Case Study: Substitutions in a Three-Helix Minibinder Against an SMP-30/Gluconolactonase/LRE-like Region Protein

The target is an SMP-30/gluconolactonase/LRE-like region domain-containing protein from unclassified Mycobacterium.

Target sequence: MLIAALTIATATFGAACSTSTPDAASTSSPSGRTPAPAPRQTVLPFTGLESPHSLAVDSAGNVYVANLHHSKGETGLPSVTTRVIELPAGSTTQTVLPQFVNADLMADSAGGVWVIDAGHEQLVKLAAGSSPQTALPLPDLGLRSEVLAVDSAGGTYGTDGGGVYPDGGCCRRVNVVKAEAGSHTPKVLPFTHILGLGGMAVDAAGNVYAGEFRQVLKLAAGTDTQTVLPLDLGGVGGMAVDSAGGVYVVDAERKQVLKLPAGADKPIVLPFSGLNQPVTVAVDAAGGVYVTDIGNHNVVKLEPGGQE

Starting binder, 66 residues: MNRFKLVRIIVYMMKDVAKSKEELKDYYDHFIKILDDLIKNSEDDDQKEIAKDMKDLLKIFYKKFL

A model of the two together, with the target as the first chain:
Amino acid sequence: MLIAALTIATATFGAACSTSTPDAASTSSPSGRTPAPAPRQTVLPFTGLESPHSLAVDSAGNVYVANLHHSKGETGLPSVTTRVIELPAGSTTQTVLPQFVNADLMADSAGGVWVIDAGHEQLVKLAAGSSPQTALPLPDLGLRSEVLAVDSAGGTYGTDGGGVYPDGGCCRRVNVVKAEAGSHTPKVLPFTHILGLGGMAVDAAGNVYAGEFRQVLKLAAGTDTQTVLPLDLGGVGGMAVDSAGGVYVVDAERKQVLKLPAGADKPIVLPFSGLNQPVTVAVDAAGGVYVTDIGNHNVVKLEPGGQE
Amino acid sequence: MNRFKLVRIIVYMMKDVAKSKEELKDYYDHFIKILDDLIKNSEDDDQKEIAKDMKDLLKIFYKKFL
Repeated sequence: MLIAALTIATATFGAACSTSTPDAASTSSPSGRTPAPAPRQTVLPFTGLESPHSLAVDSAGNVYVANLHHSKGETGLPSVTTRVIELPAGSTTQTVLPQFVNADLMADSAGGVWVIDAGHEQLVKLAAGSSPQTALPLPDLGLRSEVLAVDSAGGTYGTDGGGVYPDGGCCRRVNVVKAEAGSHTPKVLPFTHILGLGGMAVDAAGNVYAGEFRQVLKLAAGTDTQTVLPLDLGGVGGMAVDSAGGVYVVDAERKQVLKLPAGADKPIVLPFSGLNQPVTVAVDAAGGVYVTDIGNHNVVKLEPGGQE
Repeated sequence: MNRFKLVRIIVYMMKDVAKSKEELKDYYDHFIKILDDLIKNSEDDDQKEIAKDMKDLLKIFYKKFL
């Protein structure tokens, strides 16, 4: 169902944009730029990406992507599957992780990578070399619930089923919840007035960040007061937090990635170029920033030192 | 995949390719119809509830952002 809706969207817009797709020559025009601190953006050497919708980077620098592939099902009907693809640090050769189908990816604050394996109802922490290290049961957050972040202990964060409201734009409300690792019993976090979340992140101090439409909300660890981060967003996308407490957010409306350094009152627009449908962002231990781009069918990296 | 994220991807794809408000509404109506067909015809009550949630999200996005 959800996969079918995205399949129709990608097929519809792919056909509609075939003549208006940015020509590779125009987007790849040689800058001729000298090496003074120009943005160091690279396209990662993944192959066969169609709709990269999820991304994580581990402490070793291995990059994982959840990518939608279009296929024919056994009945001959159109089908879409998610494959988890690993690009090992420093490699140009990717590996498919065939055990994960219809999965999502999340990084924790300690450089761990977690697979939300809905097909097997498991939360799996990856070990180096793509072998599963730990498999935990997915928490039961209720119907229409979703896992949006994982902490380093395997605690899960997301939304419950909430309420549905009448046609005409009445208020939708959901609870933001946490379940401890291996627990099926979530606790409600003291967020208020939440209509729905497009993403969450949790830092090493236990601060919880939640993306709602045009804003990012913060719940500081051990408090019951939510605050609005000073981010001027057209439309919030995926999020990440670095080890220094810097918050990274995709602005899906403006096709940008913003960074809010810890304690800052202004964001930085990161110097990515040519983003077409950015979805989510990850950060490595060295300060490299990675973005999935469904519109360009790729993953791009901005090297450290080009982000300030 | 997160339903809010999926609806957001659909919305910004529609916004990127539509050349007029009329064409944007045609895309919106098309996705509403897909979700209504799932709500009506699915044999799985969970799929129906998920489709209802996605429809409500899509309406919010259309009213507030498109």

The structures and the changes in binding described here are all computed predictions; none has been measured.

1. The first round makes two substitutions in binder helix 3, Q47E + K64L. Q47 packs against the target's M1, while K64 only grazes the target's L195 and R214. The pair is predicted to bind worse than the starting design, which remains the running best. E47 still meets M1, and L64 now packs on the target's F213, its backbone hydrogen-bonding to R214. Elsewhere, binder E49 loses its salt bridge with the target's R144. The two effects cannot be separated here, though L64 itself appears well placed against a greasy neighbor.

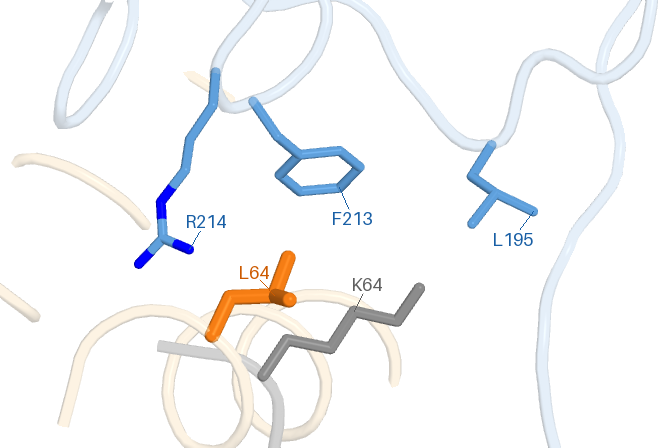
Close-up of K64L, with the old side chain gray, the new one orange and the target's L195, F213 and R214 blue. Each close-up shows one of several predicted models, with close polar atoms joined by dashes; a bond that most other predictions lack is treated as absent in the text.

2. K64L returns in the next round, joined by two helix 1 substitutions: R8N + Y12F + K64L. R8 hydrogen-bonds to the backbone of the target's V236 and packs on V236 and G237; Y12 lies against the target's A252 and E253. This trio is predicted to bind better and becomes the running best. N8 keeps the hydrogen bond to V236, F12 adds contact with the target's G235, and L64 again packs on F213. A likely reason is that the binder gains nonpolar contact while keeping a key polar one, but no single substitution can claim the credit.

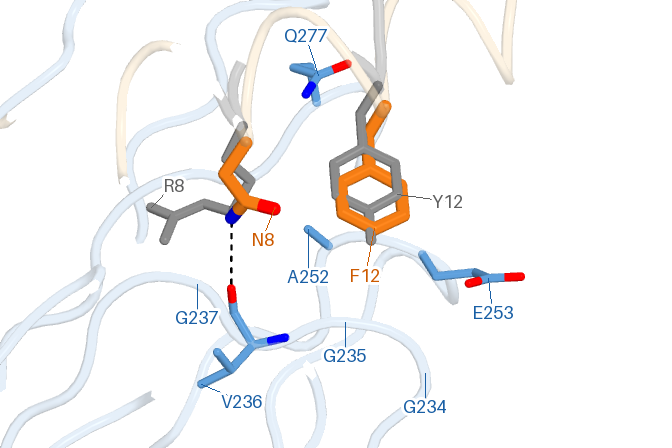
Close-up of Y12F and R8N near the target's G234, G235, V236, G237, A252, E253 and Q277.

3. Round three tests L6F + D56P. L6, in helix 1, packs on the target's L2 and L6; D56, in helix 3, has no steady partner on the target. The double variant is expected to reduce affinity, so the running best stands. F6 actually gains a neighbor, the target's A5, but binder D46 loses its packing on the target's L143 and E49 its salt bridge with R144. Proline tends to disturb a helix, which may explain the losses in helix 3, although the larger ring at position 6 could also contribute.

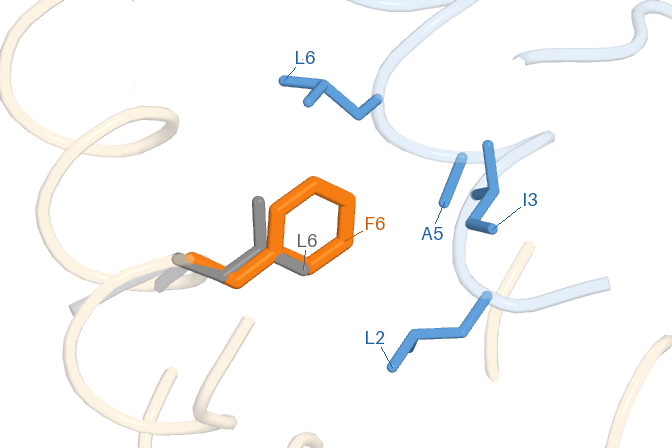
Close-up of L6F with the target's L2, I3, A5 and L6.

4. Two neighboring helix 1 residues change together in F12K + M13K. F12 packs on the target's G235, A252 and E253, and M13 on its F13 and Q277. In silico, the double lysine variant underperforms the running best, which is kept. K12 still touches A252 and E253 but not G235, and K13 keeps F13 but not Q277. Long, charged side chains probably suit these largely nonpolar contacts less well than the residues they replace.

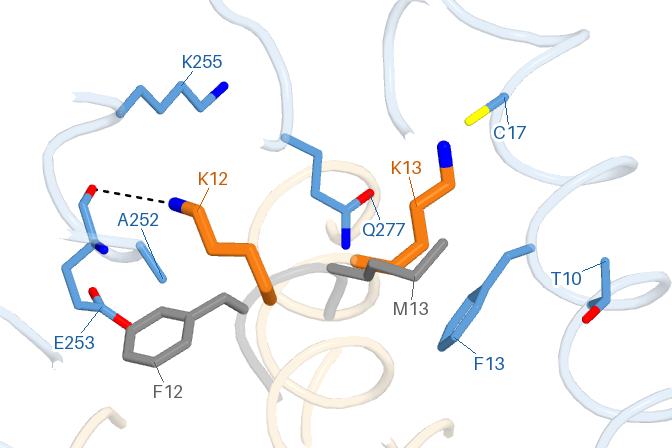
Close-up of F12K and M13K with the target's T10, F13, C17, A252, E253, K255 and Q277.

5. The fifth round spreads its substitutions over helices 2 and 3: H30V + E49M + F65L. H30 makes slight contact with the target's T12. E49 packs on L143 and forms a salt bridge with R144, and F65 covers the target's F213, R214 and G235. The result is predicted to bind much worse, and the running best is unchanged. M49 still packs on L143 and R144 but has no charge to pair with the arginine, while L65 merely brushes R214. Loss of the charge pair and of the aromatic ring are both plausible causes.

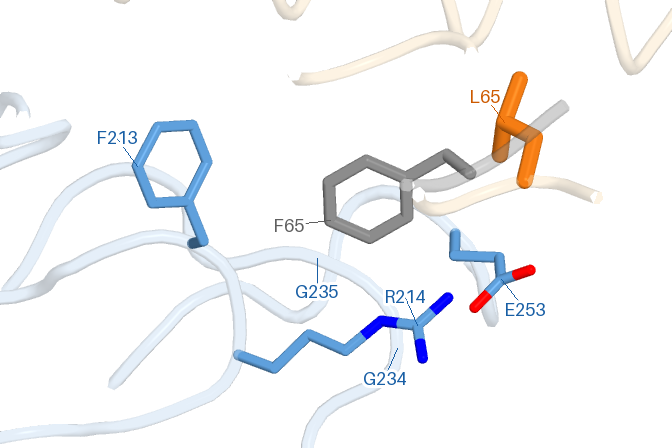
Close-up of F65L with the target's F213, R214, G234, G235 and E253.

6. F12M + D16E + E49V comes next. In the running best, F12 packs on the target's G235, A252 and E253, D16 forms a salt bridge with K255, and E49 pairs with R144. The combination is expected to hurt binding and is not carried forward. E16 preserves the bridge to K255; M12 loses G235, and V49 keeps packing on L143 and R144 without the salt bridge. Since the charge at position 16 survives, the uncharged residue at 49 or the missing ring at 12 is the likelier weakness.

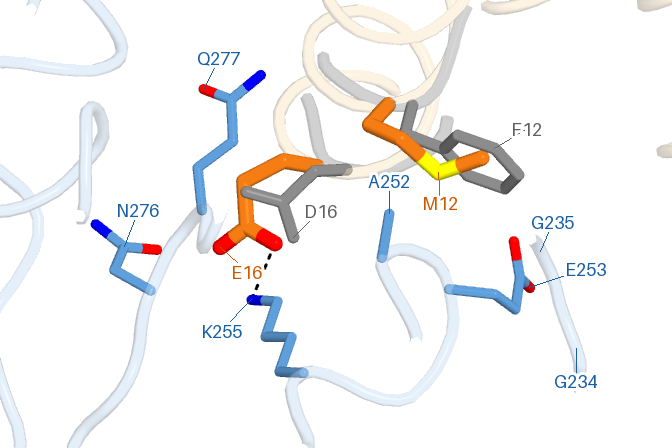
Close-up of F12M and D16E with the target's G234, G235, A252, E253, K255, N276 and Q277.

7. R3K + F4L + D53G touches three well-connected positions. R3 forms a salt bridge with the target's E146 and hydrogen-bonds to the backbone of R144; F4 packs on G196, L197, G198 and F213; D53 forms a salt bridge with R172. Affinity is expected to fall sharply, and the running best remains in place. The model no longer settles on a reliable placement, so individual contacts cannot be compared. K3 retains the positive charge, which leaves the lost ring at 4 and the lost acid at 53 as stronger suspects.

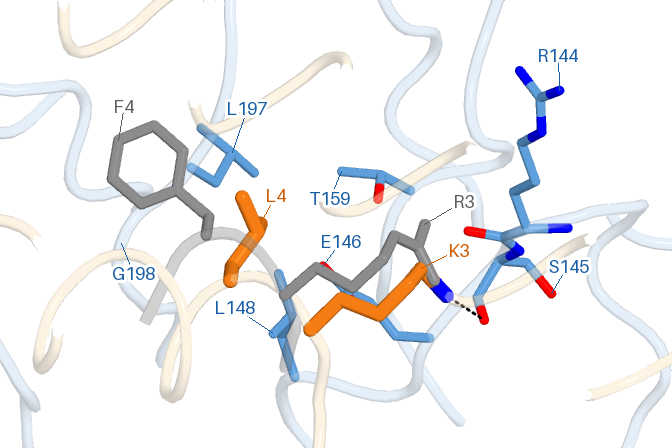
Close-up of R3K and F4L with the target's R144, S145, E146, L148, T159, L197 and G198.

8. In R3N + M13T, both substitutions fall in helix 1. R3 has the partners just described, and M13 packs on the target's F13 and Q277. The outcome is a near tie: the variant is predicted to bind about as well as the running best, which is retained. N3 has only faint contact with L2 and E146, whereas T13 keeps both neighbors and adds a hydrogen bond to Q277. The gain at 13 may offset the loss at 3, but the pair does not prove it.

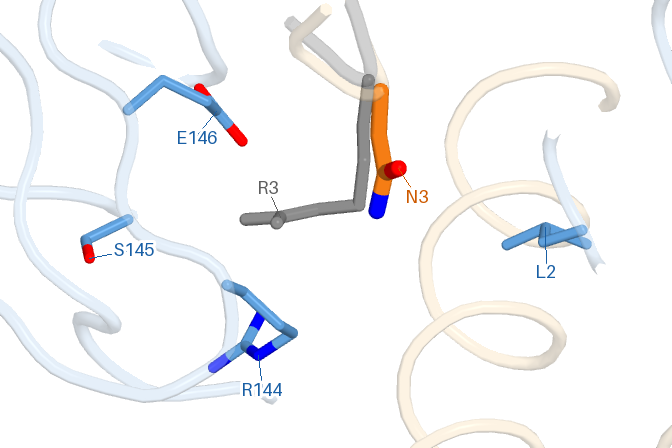
Close-up of R3N with the target's L2, R144, S145 and E146.

9. Round nine combines L6K + N8H + L64A. L6 packs on the target's L2 and L6, N8 hydrogen-bonds to the backbone of V236, and L64 packs on F213. The triple variant is predicted to bind far worse and is dropped. No trustworthy arrangement emerges from which to read new contacts. A charged lysine facing two nonpolar target residues is a reasonable suspect, as is the smaller alanine at 64.

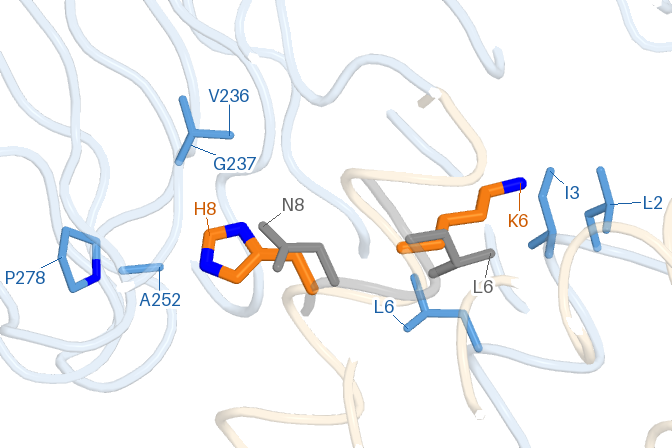
Close-up of L6K and N8H with the target's L2, I3, L6, V236, G237, A252 and P278.

10. F4Y + D53H revisits two positions from round seven. F4 packs on the target's G196, L197, G198 and F213; D53 packs on R144 and forms a salt bridge with R172. This version outperforms the running best in silico and replaces it. Y4 keeps all four neighbors and adds a hydrogen bond to the backbone of F213. H53 gives up the salt bridge but hydrogen-bonds to the backbone of L195, while binder D46 now forms a salt bridge with R144. Tyrosine retains the aromatic ring and adds a polar group, which probably helps.

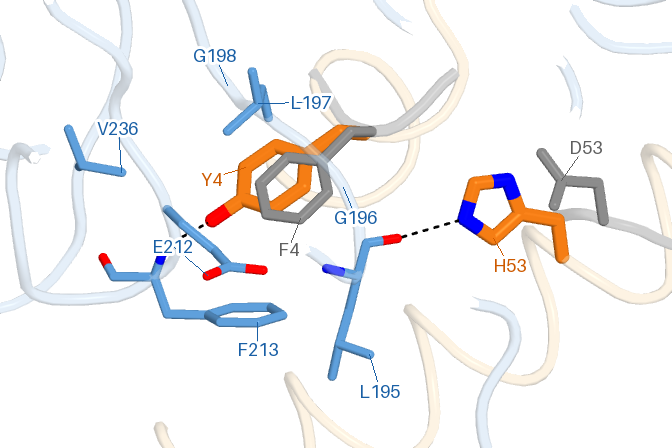
Close-up of F4Y and D53H with the target's L195, G196, L197, G198, E212, F213 and V236.

11. The next set is R3N + L38I + D56E. R3 still bridges to the target's E146, L38 in helix 2 packs on the target's M1, and D56 now hydrogen-bonds to the backbone of R172. Binding is predicted to be much worse, so the running best holds. The modelled placement is unreliable, and the contacts do not explain the drop. R3N was nearly neutral beside M13T, so it need not be the sole cause.

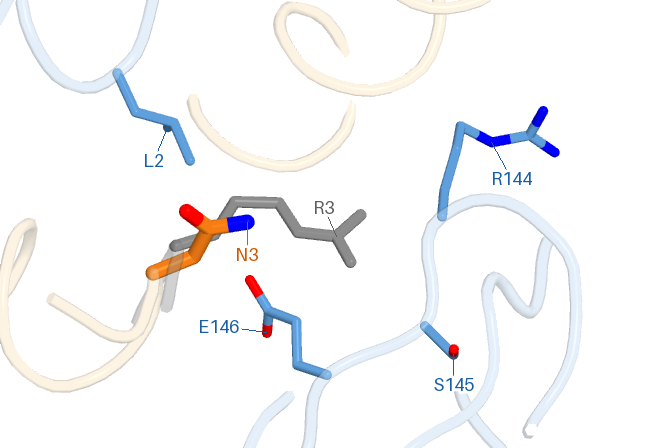
Close-up of R3N, laid onto the earlier design's pose, with the target's L2, R144, S145 and E146.

12. Both substitutions in F61M + F65Y lie near the end of helix 3. F61 packs on the target's F213, and F65 reaches F213, R214, G234, G235 and E253. The pair is expected to enhance affinity and becomes the running best. M61 stays on F213; Y65 touches fewer residues but hydrogen-bonds to the backbone of F213. As at position 4, keeping the ring while adding a polar group is a likely benefit, though M61 may share in it.

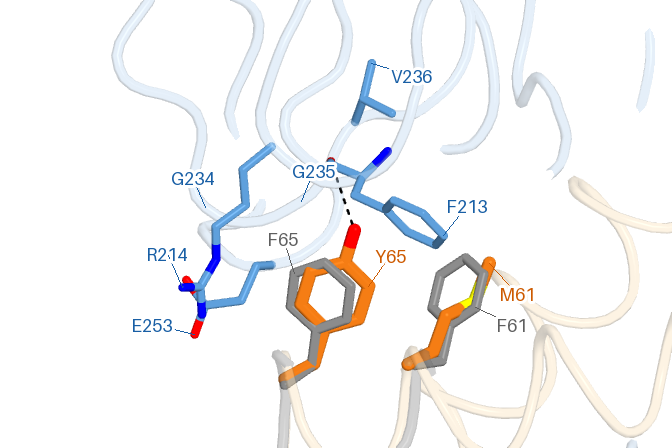
Close-up of F65Y and F61M with the target's F213, R214, G234, G235, V236 and E253.

13. K5R + L6R + I50V follows. K5 hydrogen-bonds to the backbone of the target's H53 and packs on V279, L6 packs on the target's L2 and L6, and I50 in helix 3 packs on L2 and R144. The trio is predicted to bind much worse, leaving the running best as it was. Its placement cannot be trusted in detail. Arginine at 6 would put charge against nonpolar side chains, the same mismatch as lysine there.

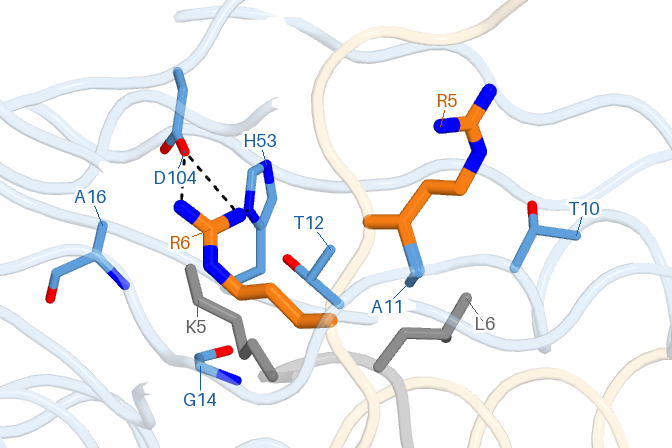
Close-up of L6R and K5R with the target's T10, A11, T12, G14, A16, H53 and D104.

14. With D16N + Y27F + F31I, the substitutions fall in helices 1 and 2. D16 forms its salt bridge with the target's K255, Y27 packs on the target's F13, and F31 on A9 and F13. A large loss of affinity is expected, and the set is rejected. Again the model gives no dependable pose. Asparagine has no charge to offer K255, one plausible cause among three.

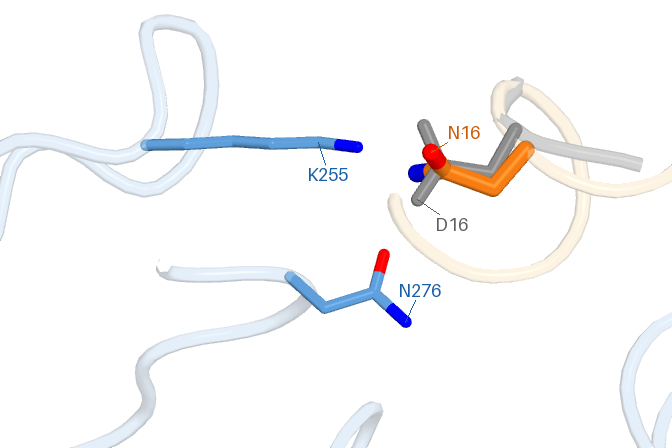
Close-up of D16N, laid onto the earlier design's pose, with the target's K255 and N276.

15. Three substitutions enter together in K5Q + M13T + Y27M. K5 hydrogen-bonds to the backbone of the target's H53, M13 packs on F13 and Q277, and Y27 packs on F13. The trio is predicted to bind better and takes over as the running best. Q5 preserves the hydrogen bond and the packing on V279; T13 moves to T10 and hydrogen-bonds to Q277; M27 remains on F13. Elsewhere, the backbone of binder M1 gains a hydrogen bond to D104. Uncharged residues that keep these contacts seem to suffice, but the gain belongs to the group.

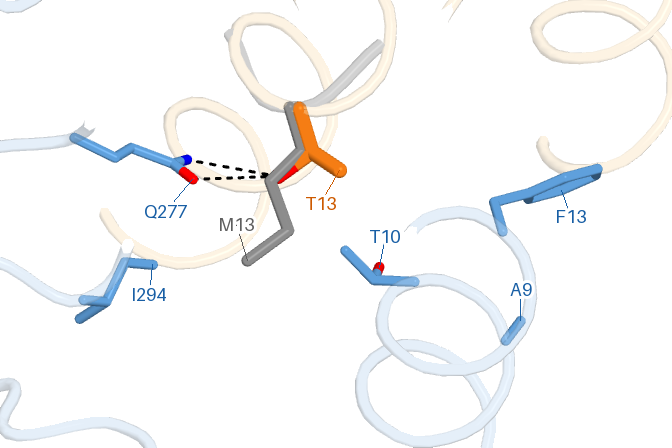
Close-up of M13T with the target's A9, T10, F13, Q277 and I294.

16. I10G + D46P + D56G places glycine or proline at three helical positions. I10 packs on the target's L6 and T10, D46 forms a salt bridge with R144, and D56 lightly touches R172. The variant is expected to bind worse, and the running best stays. G10 barely reaches T10, P46 packs on L143 without the salt bridge, and binder Q5 shifts from H53 to G198. Glycine and proline both tend to weaken helices, a probable factor alongside the lost charge pair.

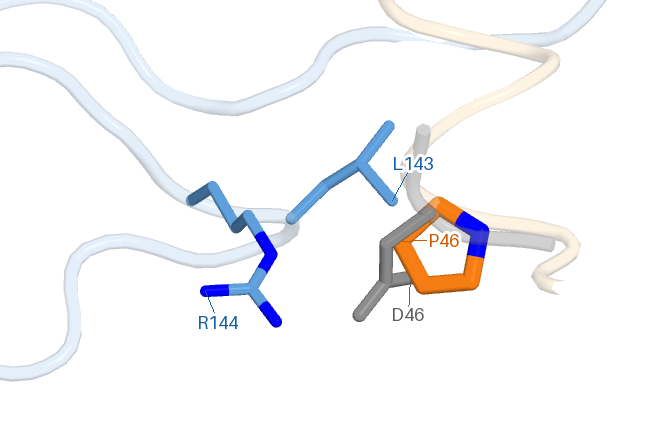
Close-up of D46P with the target's L143 and R144.

17. D16Y + E23I pairs a helix 1 substitution with one in helix 2. D16 forms the salt bridge with the target's K255; E23 has no steady target contact. The double variant is predicted to bind far worse and is set aside. Its pose is too uncertain to interpret closely. Tyrosine cannot supply the negative charge that faces K255, which may account for much of the loss.

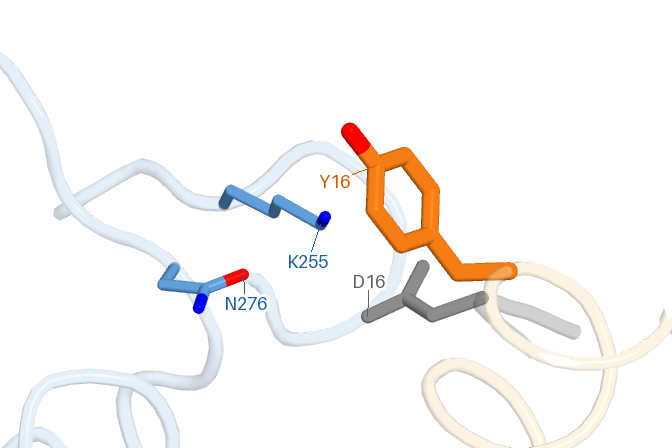
Close-up of D16Y, laid onto the earlier design's pose, with the target's K255 and N276.

The overall best is the design from round 15, predicted to bind far better than the starting one, with a confidently modelled interface.

Final binder: MNRYQLVNIIVFTMKDVAKSKEELKDMYDHFIKILDDLIKNSEDDDQKEIAKHMKDLLKIMYKLYL

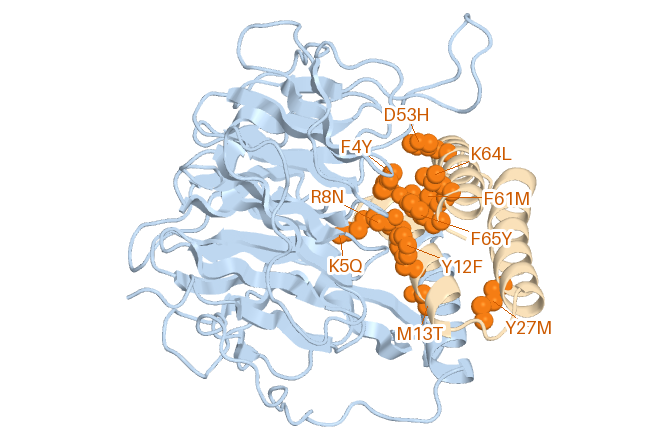
The whole final complex, target pale blue and binder pale orange, with side chains that differ from the start shown as orange spheres.

What does this target want from a binder? The predictions favor a nonpolar helix 1 face with polar residues at chosen points. Position 6 should stay leucine: phenylalanine, lysine and arginine all appear in losing sets. Position 12 favors phenylalanine over lysine or methionine, and position 16 an acid facing the target's K255. Asparagine at 8, glutamine at 5 and threonine at 13 supply hydrogen bonds without charge.

Around the target's F213, the predictions favor tyrosine at 4 and 65, with methionine at 61 and leucine at 64; leucine at 4 or 65 accompanies large losses. Near R144, acids at 46 and 49 look worth keeping, and histidine at 53 can reach the backbone of L195. In helix 2, methionine at 27 and phenylalanine at 31 cover the target's F13. R3 pairs with E146, but its importance is unsettled. What to avoid is charge against the target's leucines, loss of the acid facing K255, and proline or glycine within the helices. Most of these substitutions were tried in groups, so each lesson is a lead rather than a proven rule.